The target is an HTH LuxR-type domain-containing protein from Gordonibacter, or possibly one domain of it. The site considered here is mostly helical, with a short stretch of loop.

Target sequence: MSSKPSGEPKRADTPWRRTCRGIAELYKLSPRETEIFFLIAKGRNAEYVQQKLVISMHTAKTHIANIYHKLGVHSSQEMLSLIEMFREEDIKSQKQD

The starting binder, a 112-residue nanobody: EVQLVESGGGLVQAGGSLRLSCVASGISSISSLMAWYRQPPGNERDWVATIHNGVTRYADSVKGRFTVSRDNAKNTLYLQMNSLEPEDTATYYCWDYYRNIWGQGTLVTVSS

Modelled complex:
Amino acid sequence: MSSKPSGEPKRADTPWRRTCRGIAELYKLSPRETEIFFLIAKGRNAEYVQQKLVISMHTAKTHIANIYHKLGVHSSQEMLSLIEMFREEDIKSQKQD
Amino acid sequence: EVQLVESGGGLVQAGGSLRLSCVASGISSISSLMAWYRQPPGNERDWVATIHNGVTRYADSVKGRFTVSRDNAKNTLYLQMNSLEPEDTATYYCWDYYRNIWGQGTLVTVSS
């Protein structure tokens, strides 16, 4: 039986995006926070988020700050390192005996 | 200055239990993100478990048998290992993410 998800046609997530989705679920990011998280996880800044999502700079920065708080990180570098660590953990967990 | 020291390893028969400790010195508290890794003889270091702000994750091979926890008052990270199998034989290391430091490791040998 096919396990293809319903709804919008989807391309297979990259390993990076799959890890980010797992982090968003595990740390309970809201849908809006998850959307923004995908952008900043690729290195986008608040200005890009503002323009892409058509929101104020204040709102963009507030969402990013909330994401950092929920993830327990204090900078984009810490956030990116957290994502990379989770990705490496996923790889190591899938390693066969 | 800052050190992590693992202990609690040893020889145990399959089905047994061990509790590993990782004690930090030279700091007021261990990082909010801590992990256990293990290196089986002749193999690469593998991820075992992570604890971050109360959120825990486990490798599939140990899920349900191992539990990571921390005691902030003692600056100590723990790994409770139950239902040990010979495949769990490895040197176990703790890792403090924020400081990017590793302990020296503690050897766990599980005999059949």
């Amino acid at each position: 039986m096919s396990s293809k998800p319903s709804g919008e046609p989807k391309r297979a997530d990259t390993p990076w995006r799959r890890t980010c989705r797992g982090i968003a679920e595990l740390y309970k990011l809201s849908p809006r926070e998850t959307e923004i998280f995908f952008l900043i996880a690729k290195g986008r800044n608040a200005e890009y988020v503002q323009q892409k999502l058509v929101i104020s700079m204040h709102t963009a920065k507030t969402h990013i700050a909330n994401i950092y708080h929920k993830l327990g990180v204090h900078s984009s570098q810490e956030m990116l390192s957290l994502i990379e660590m989770f990705r490496e953990e996923d790889i190591k967990s899938q390693k066969q005996d | 200055e800052v050190q992590l020291v693992e202990s609690g390893g040893g020889l145990v028969q399959a089905g047994g239990s061990l509790r590993l400790s990782c004690v930090a010195s030279g700091i007021s508290s261990i990082s909010s993100l801590m992990a256990w890794y293990r290196q089986p003889p002749g193999n690469e270091r593998d991820w075992v478990a992570t604890i971050h702000n109360g959120v825990t994750r486990y490798a599939d091979s140990v899920k349900g048998r191992f539990t990571v926890s921390r005691d902030n008052a003692k600056n100590t990270l723990y790994l409770q290992m139950n239902s040990l199998e010979p495949e769990d034989t490895a040197t176990y290391y703790c890792w403090d993410y924020y400081r990017n430091i590793w302990g020296q490791g503690t050897l766990v040998t599980v005999s059949s």

Every structure and binding outcome described here comes from computational prediction rather than measurement. Residues are numbered sequentially along each chain, not by an antibody scheme. Substitutions are always in the binder, and each variant is compared with its parent, the best design so far.

What does His52Tyr/Ala59Ser/Tyr97Phe do? It alters the binding loops CDR2 and CDR3 of the starting design, which has no reliable placement on the target and thus no contacts to inspect.

Result: The variant is predicted to diminish binding. It also lacks a dependable pose, leaving the cause unclear.

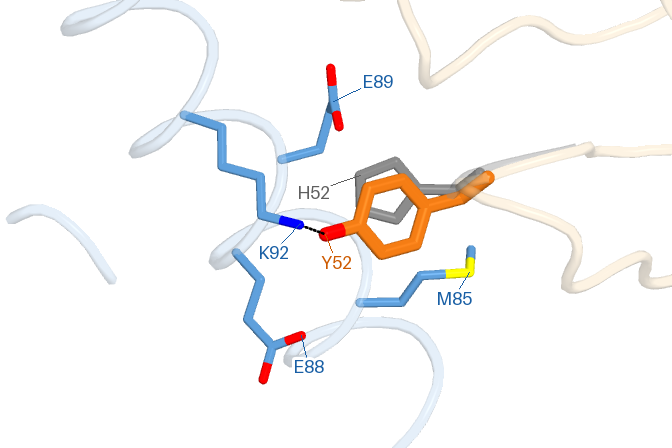
His52Tyr near the target's Met85 and Glu89, with the old side chain gray, the new one orange and target residues blue. Throughout, dashed lines are the polar contacts of just the one model drawn; some don't hold up in repeat predictions, and the text doesn't count them.

How about Ser32Arg/Arg57Phe/Ala59His, which adds a positive charge to CDR1 and removes one from CDR2?

Result: This combination is predicted to be deleterious, with no trustworthy interface to show why.

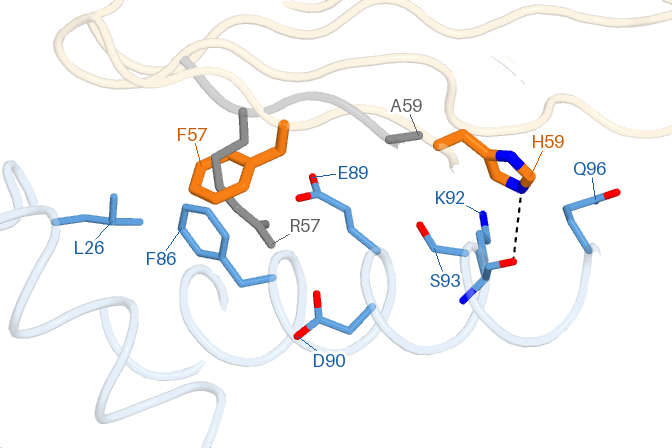
Arg57Phe and Ala59His with the target's Phe86, Glu89 and Lys92.

What happens with Thr50Ile/Tyr97Ser, which takes a hydroxyl from CDR2 and an aromatic ring from CDR3?

Result: Predicted binding diminishes. The placement is still unresolved, and the starting design remains the parent.

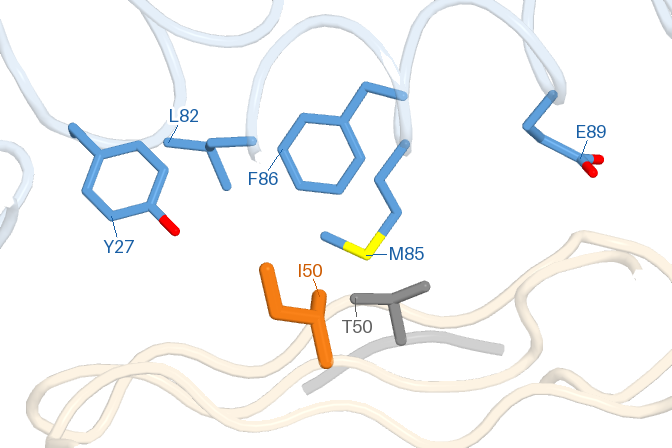
Thr50Ile beside the target's Met85, Phe86 and Glu89.

What about Ser29Ile/Tyr98Phe, which makes one position each in CDR1 and CDR3 more hydrophobic?

Result: The pair is predicted to boost binding greatly, and this variant becomes the parent. A defined pose emerges, with Phe98 against the target's Val73, Glu78 and Ser81, while Ile29 makes no lasting contact. Dropping the hydroxyl may make the ring easier to bury, though an indirect contribution from Ile29 cannot be excluded.

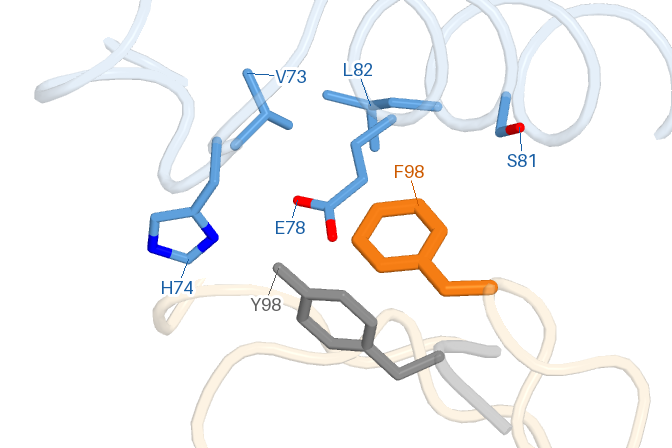
Tyr98Phe among the target's Val73, Glu78 and Ser81.

How does Arg57Asn/Tyr97Trp fare? Arg57 forms salt bridges with the target's Glu89 and Asp90 and a hydrogen bond to its Phe86 backbone. Tyr97 rests on the target's Ser81 and Met85.

Result: The change is predicted to be strongly deleterious, and the pose becomes uncertain. Neutral asparagine cannot form salt bridges, and tryptophan may fit poorly.

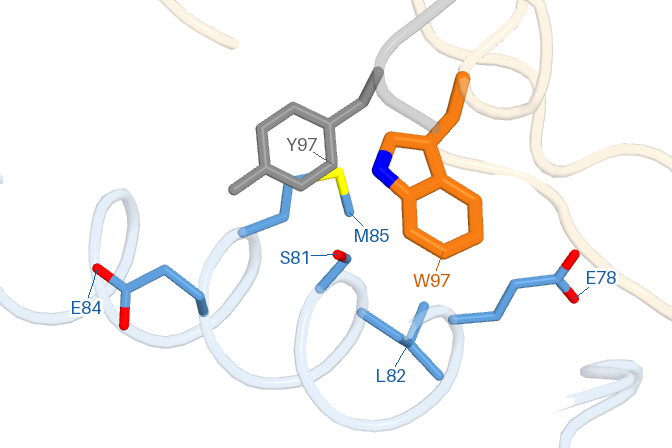
Tyr97Trp near the target's Ser81, Glu84 and Met85.

What follows from Leu33Gln/Arg57Lys/Phe98Lys? Leu33 lies against the target's Leu82 and Met85, Arg57 engages the acidic pair, and Phe98 covers the target's Val73.

Result: Binding is predicted to diminish sharply, with no clear docking position. Polar side chains at two hydrophobic contacts are a plausible cause, although lysine may also substitute poorly for arginine.

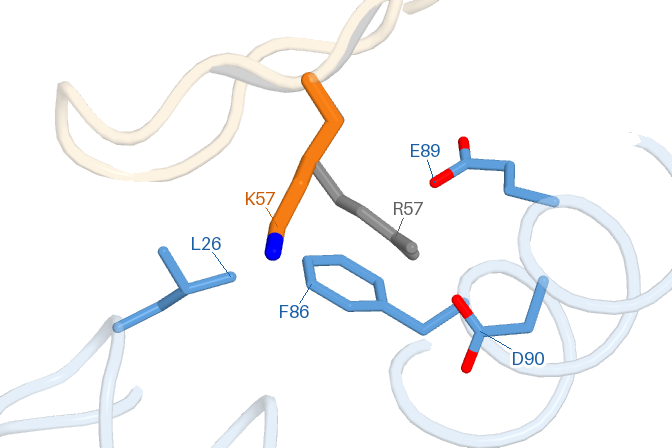
Arg57Lys with the target's Phe86, Glu89 and Asp90.

And Arg57Ser/Phe98Ile, which replaces the same salt-bridging arginine and the ring beside the target's Val73?

Result: This is predicted to be highly deleterious. No reliable pose remains, perhaps because serine lacks arginine's reach and charge while isoleucine lacks a flat packing face.

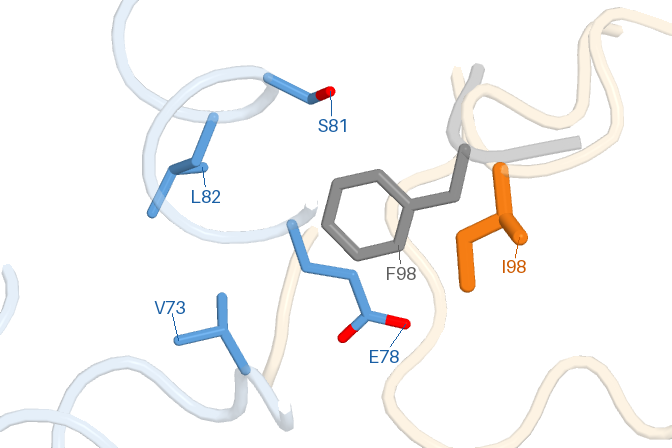
Phe98Ile beside the target's Val73, Glu78 and Ser81.

What is the effect of His52Ser/Tyr97Asp? His52 hydrogen-bonds to the target's Tyr27 and Gly72 backbone and touches its Leu82. Tyr97 sits on the target's Ser81 and Met85.

Result: Predicted binding is greatly diminished, and the interface is no longer defined. Serine is probably too short to span both hydrogen bonds, and aspartate may be repelled by the target's nearby Glu84.

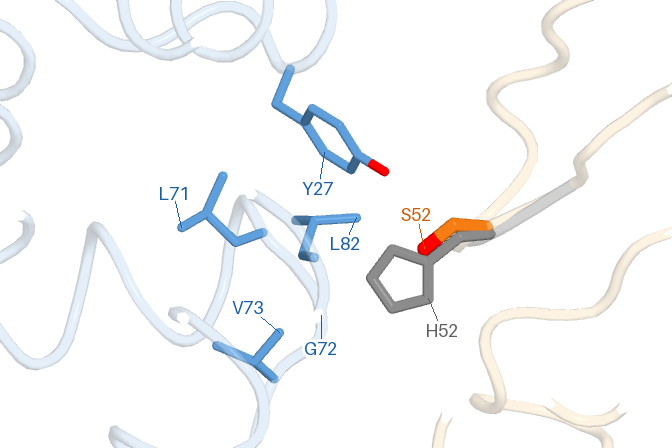
His52Ser near the target's Tyr27, Gly72 and Leu82.

Where does Leu33Gln/His52Phe/Arg57Lys lead? In the parent, these positions meet the target's Leu82 and Met85, its Tyr27 and Gly72, and its acidic pair, respectively.

Result: The trio is predicted to be severely deleterious, leaving the binder without a settled position. Phenylalanine keeps a ring but cannot make histidine's hydrogen bonds, one possible cost among three simultaneous changes.

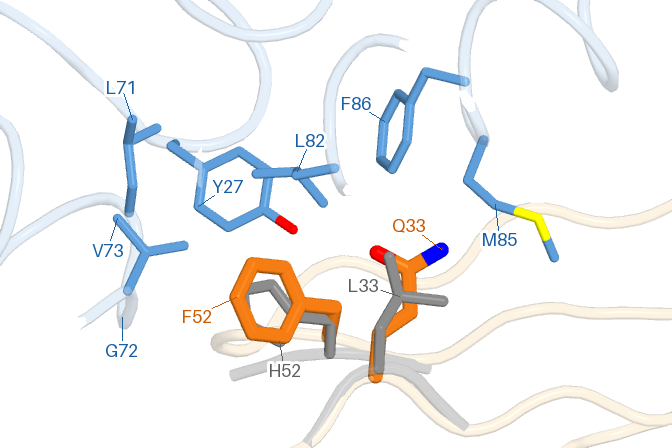
His52Phe and Leu33Gln with the target's Tyr27, Gly72, Leu82 and Met85.

What does Ser31Gly/Leu33Ile change? Ser31 only grazes the target's Gly72 and His74, while Leu33 nestles against its Leu82 and Met85.

Result: The variant is predicted to diminish binding substantially. Ile33 keeps both partners, and Gly31 has none. Arg57 gains packing with the target's Leu26 but loses it with Glu89, while His52 and Phe98 lose the target's Leu82 and Ser81, respectively. Different branching or a more flexible loop may have shifted the fit.

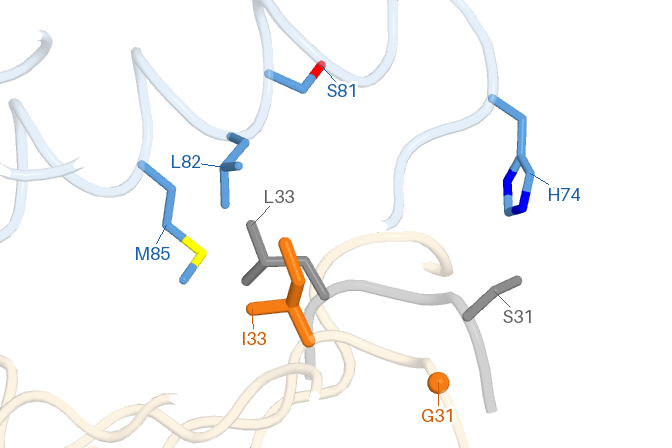
Leu33Ile and Ser31Gly near the target's His74, Leu82 and Met85.

How about Leu33Met/Ala59Leu? Leu33 occupies that same hydrophobic patch, whereas Ala59 has no consistent target contact.

Result: The pair is predicted to be beneficial and is carried forward. Met33 reaches the target's Phe86 as well as Leu82 and Met85, and Leu59 brushes its Lys92 and Gln96. Tyr97 gains a hydrogen bond to the target's Ser81 backbone, though His52 parts from the target's Leu82. Methionine's flexible reach may help, but neither substitution is tested alone.

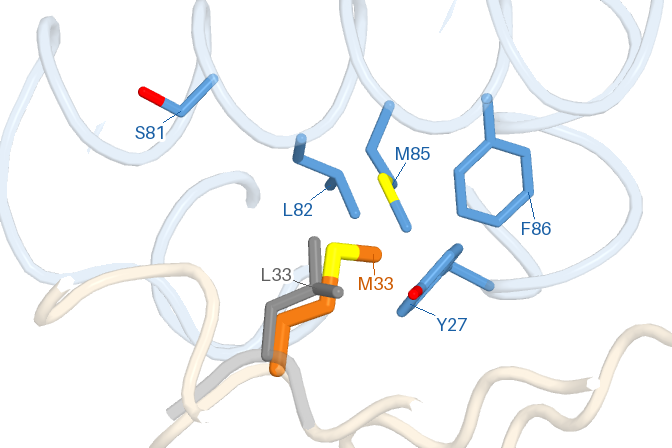
Leu33Met beside the target's Leu82, Met85 and Phe86.

What comes of Ser31Asn/Thr50Val/Phe98Leu? Ser31 skims the target's loop, Thr50 hydrogen-bonds to its Glu89, and Phe98 lies over its Val73, Glu78 and Ser81.

Result: A strongly deleterious effect is predicted, with no credible pose. Valine resembles threonine in shape but cannot supply its hydrogen bond, and leucine may not replace the ring's packing.

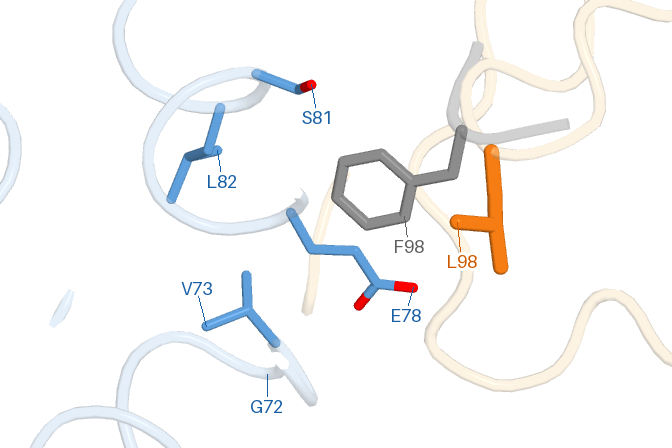
Phe98Leu with the target's Val73, Glu78 and Ser81.

What about Gly54Ser/Leu59Ala? Gly54 has no stable target partner, and Leu59 makes only glancing contact with the target's Lys92 and Gln96.

Result: Binding is predicted to diminish. Neither new residue engages the target, yet Tyr37 loses contact with the target's Met85, and Asn53 loses its hydrogen bond to the target's Lys70 backbone. This suggests an indirect effect, perhaps through the shape of CDR2.

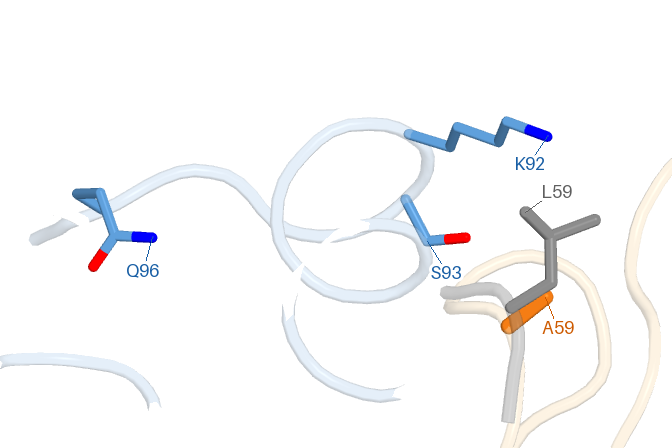
Leu59Ala near the target's Lys92, Ser93 and Gln96.

How does Arg57Pro/Phe98Trp compare? Arg57 holds the target's Phe86, Glu89 and Asp90, and Phe98 meets its Val73, Glu78 and Ser81.

Result: It is predicted to diminish binding greatly. Trp98 keeps the same partners, but Pro57 retains only packing against the target's Phe86. Trp47 loses its hydrogen bond to the target's Glu89 and its contact with Lys92, and Tyr37 leaves the target's Met85, although Asn53 gains a hydrogen bond to the target's His69 backbone. Proline's lack of charge and hydrogen-bond donors is a likely contributor.

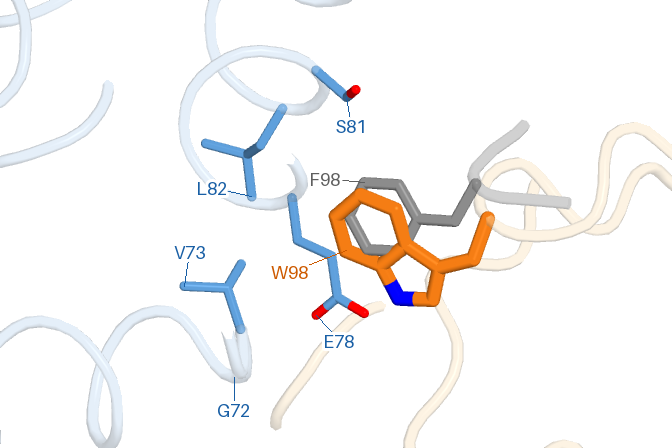
Phe98Trp among the target's Val73, Glu78 and Ser81.

What happens with Asn53Ser/Val55Gly? Asn53 bonds to the target's Lys70 backbone and touches Gly72, while Val55 leans on the target's Leu26 and Tyr27.

Result: Shortening both is predicted to be highly deleterious, and the placement becomes unreliable. Glycine removes a hydrophobic side chain, and serine may fall short of the target's backbone.

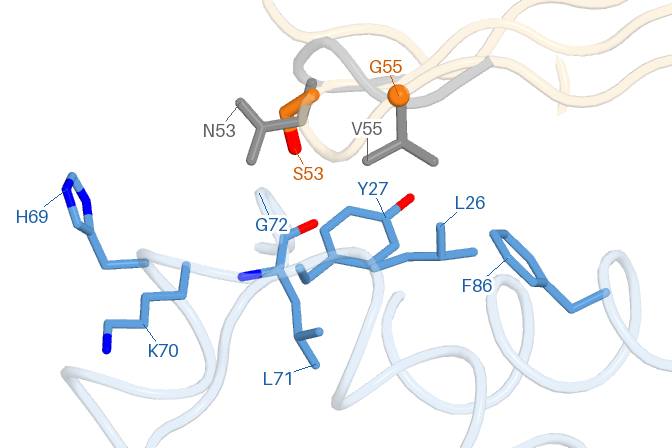
Asn53Ser and Val55Gly with the target's Leu26, Tyr27 and Lys70.

What does Met33Leu/Val55Ile/Tyr97Lys do? Met33 touches the target's Leu82, Met85 and Phe86, Val55 its Leu26 and Tyr27, and Tyr97 its Ser81 and Met85.

Result: This variant is predicted to boost binding and becomes the parent. Lys97 keeps the packing and trades the backbone hydrogen bond for a salt bridge with the target's Glu84. Ile55 keeps valine's partners, Leu33 gives up the target's Phe86, and His52 regains the target's Leu82. The new charge pair is a plausible explanation, though the other substitutions may contribute.

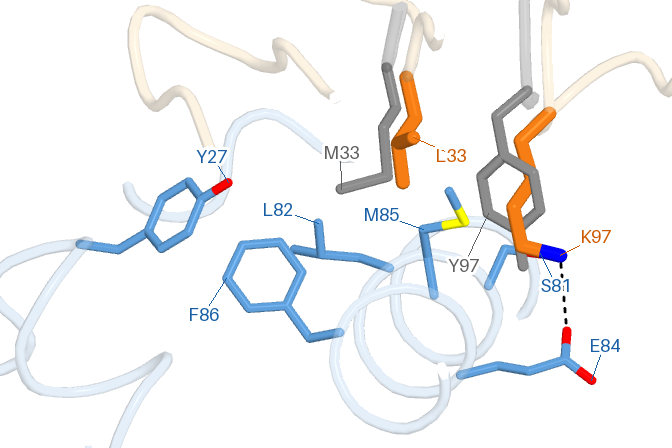
Tyr97Lys and Met33Leu beside the target's Leu82, Glu84 and Met85.

How does Leu33Tyr/His52Lys/Phe98Tyr fare? Leu33 contacts the target's Leu82 and Met85, His52 bonds to its Tyr27 and Gly72, and Phe98 sits by its Val73.

Result: Predicted binding diminishes sharply, and the binder adopts a different pose. Tyr33 now meets the target's Leu26 and Phe86, Tyr98 also meets Leu26, and Lys52 finds no steady partner. The original arrangement may not accommodate the added bulk and polarity.

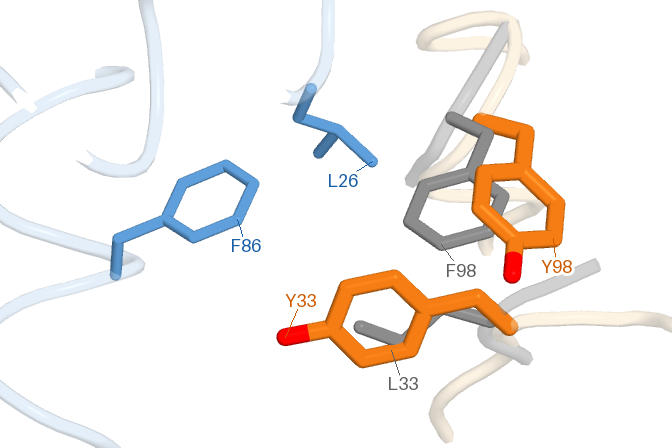
Phe98Tyr and Leu33Tyr with the target's Leu26 and Phe86.

What about Leu33Lys/Arg57Ile/Leu59Ile? Leu33 rests on the hydrophobic patch and Arg57 pairs with the target's Glu89 and Asp90, while Leu59 has no persistent contact in this parent.

Result: The combination is predicted to be strongly deleterious, with no dependable pose. Placing a charge on the hydrophobic patch while removing one beside the acids probably mismatches both surfaces.

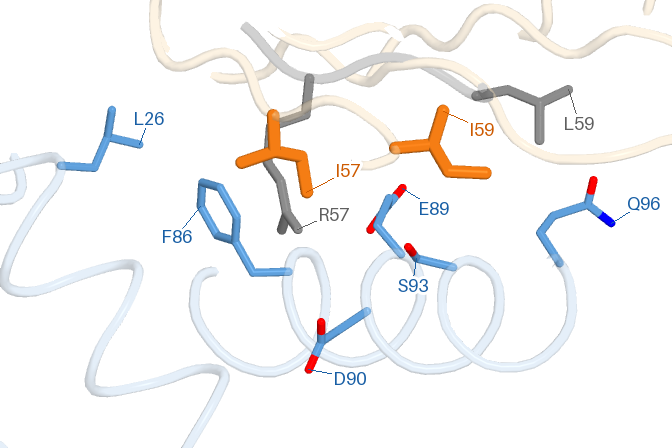
Arg57Ile and Leu59Ile near the target's Phe86, Glu89 and Asp90.

The best design overall is the Met33Leu/Val55Ile/Tyr97Lys variant, which differs from the start by Ser29Ile/Val55Ile/Ala59Leu/Tyr97Lys/Tyr98Phe. It has a confidently modelled interface and is predicted to bind far better than the starting nanobody.

Its sequence: EVQLVESGGGLVQAGGSLRLSCVASGISIISSLMAWYRQPPGNERDWVATIHNGITRYLDSVKGRFTVSRDNAKNTLYLQMNSLEPEDTATYYCWDKFRNIWGQGTLVTVSS

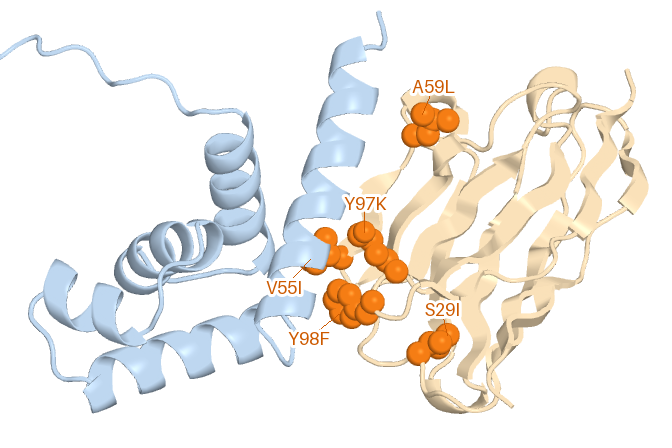
The final complex, with the target pale blue, the binder pale orange and side chains that differ from the start as orange spheres.

Against this target, the predictions favor hydrophobic packing bordered by matched polar contacts. The target's Leu82 and Met85 suit leucine or methionine at binder position 33, with the binder's Tyr37 and Trp95 also covering Met85. Valine or isoleucine at 55 suits the target's Leu26 and Tyr27, and phenylalanine at 98 suits the surface around its Val73.

Around that packing, the favored binder offers Arg57 to the target's Glu89 and Asp90, and Lys97 to its Glu84. It also keeps hydrogen bonds from Trp47 and Thr50 to the target's Glu89, from His52 to its Tyr27 and Gly72, and from Asn53 to its Lys70 backbone.

The predictions disfavor variants that replace Arg57, His52, Thr50 or Phe98, shorten Asn53 and Val55, put an acid at 97, or put isoleucine or a polar residue at 33. Because every variant combines substitutions, these preferences are inferences from patterns rather than isolated effects.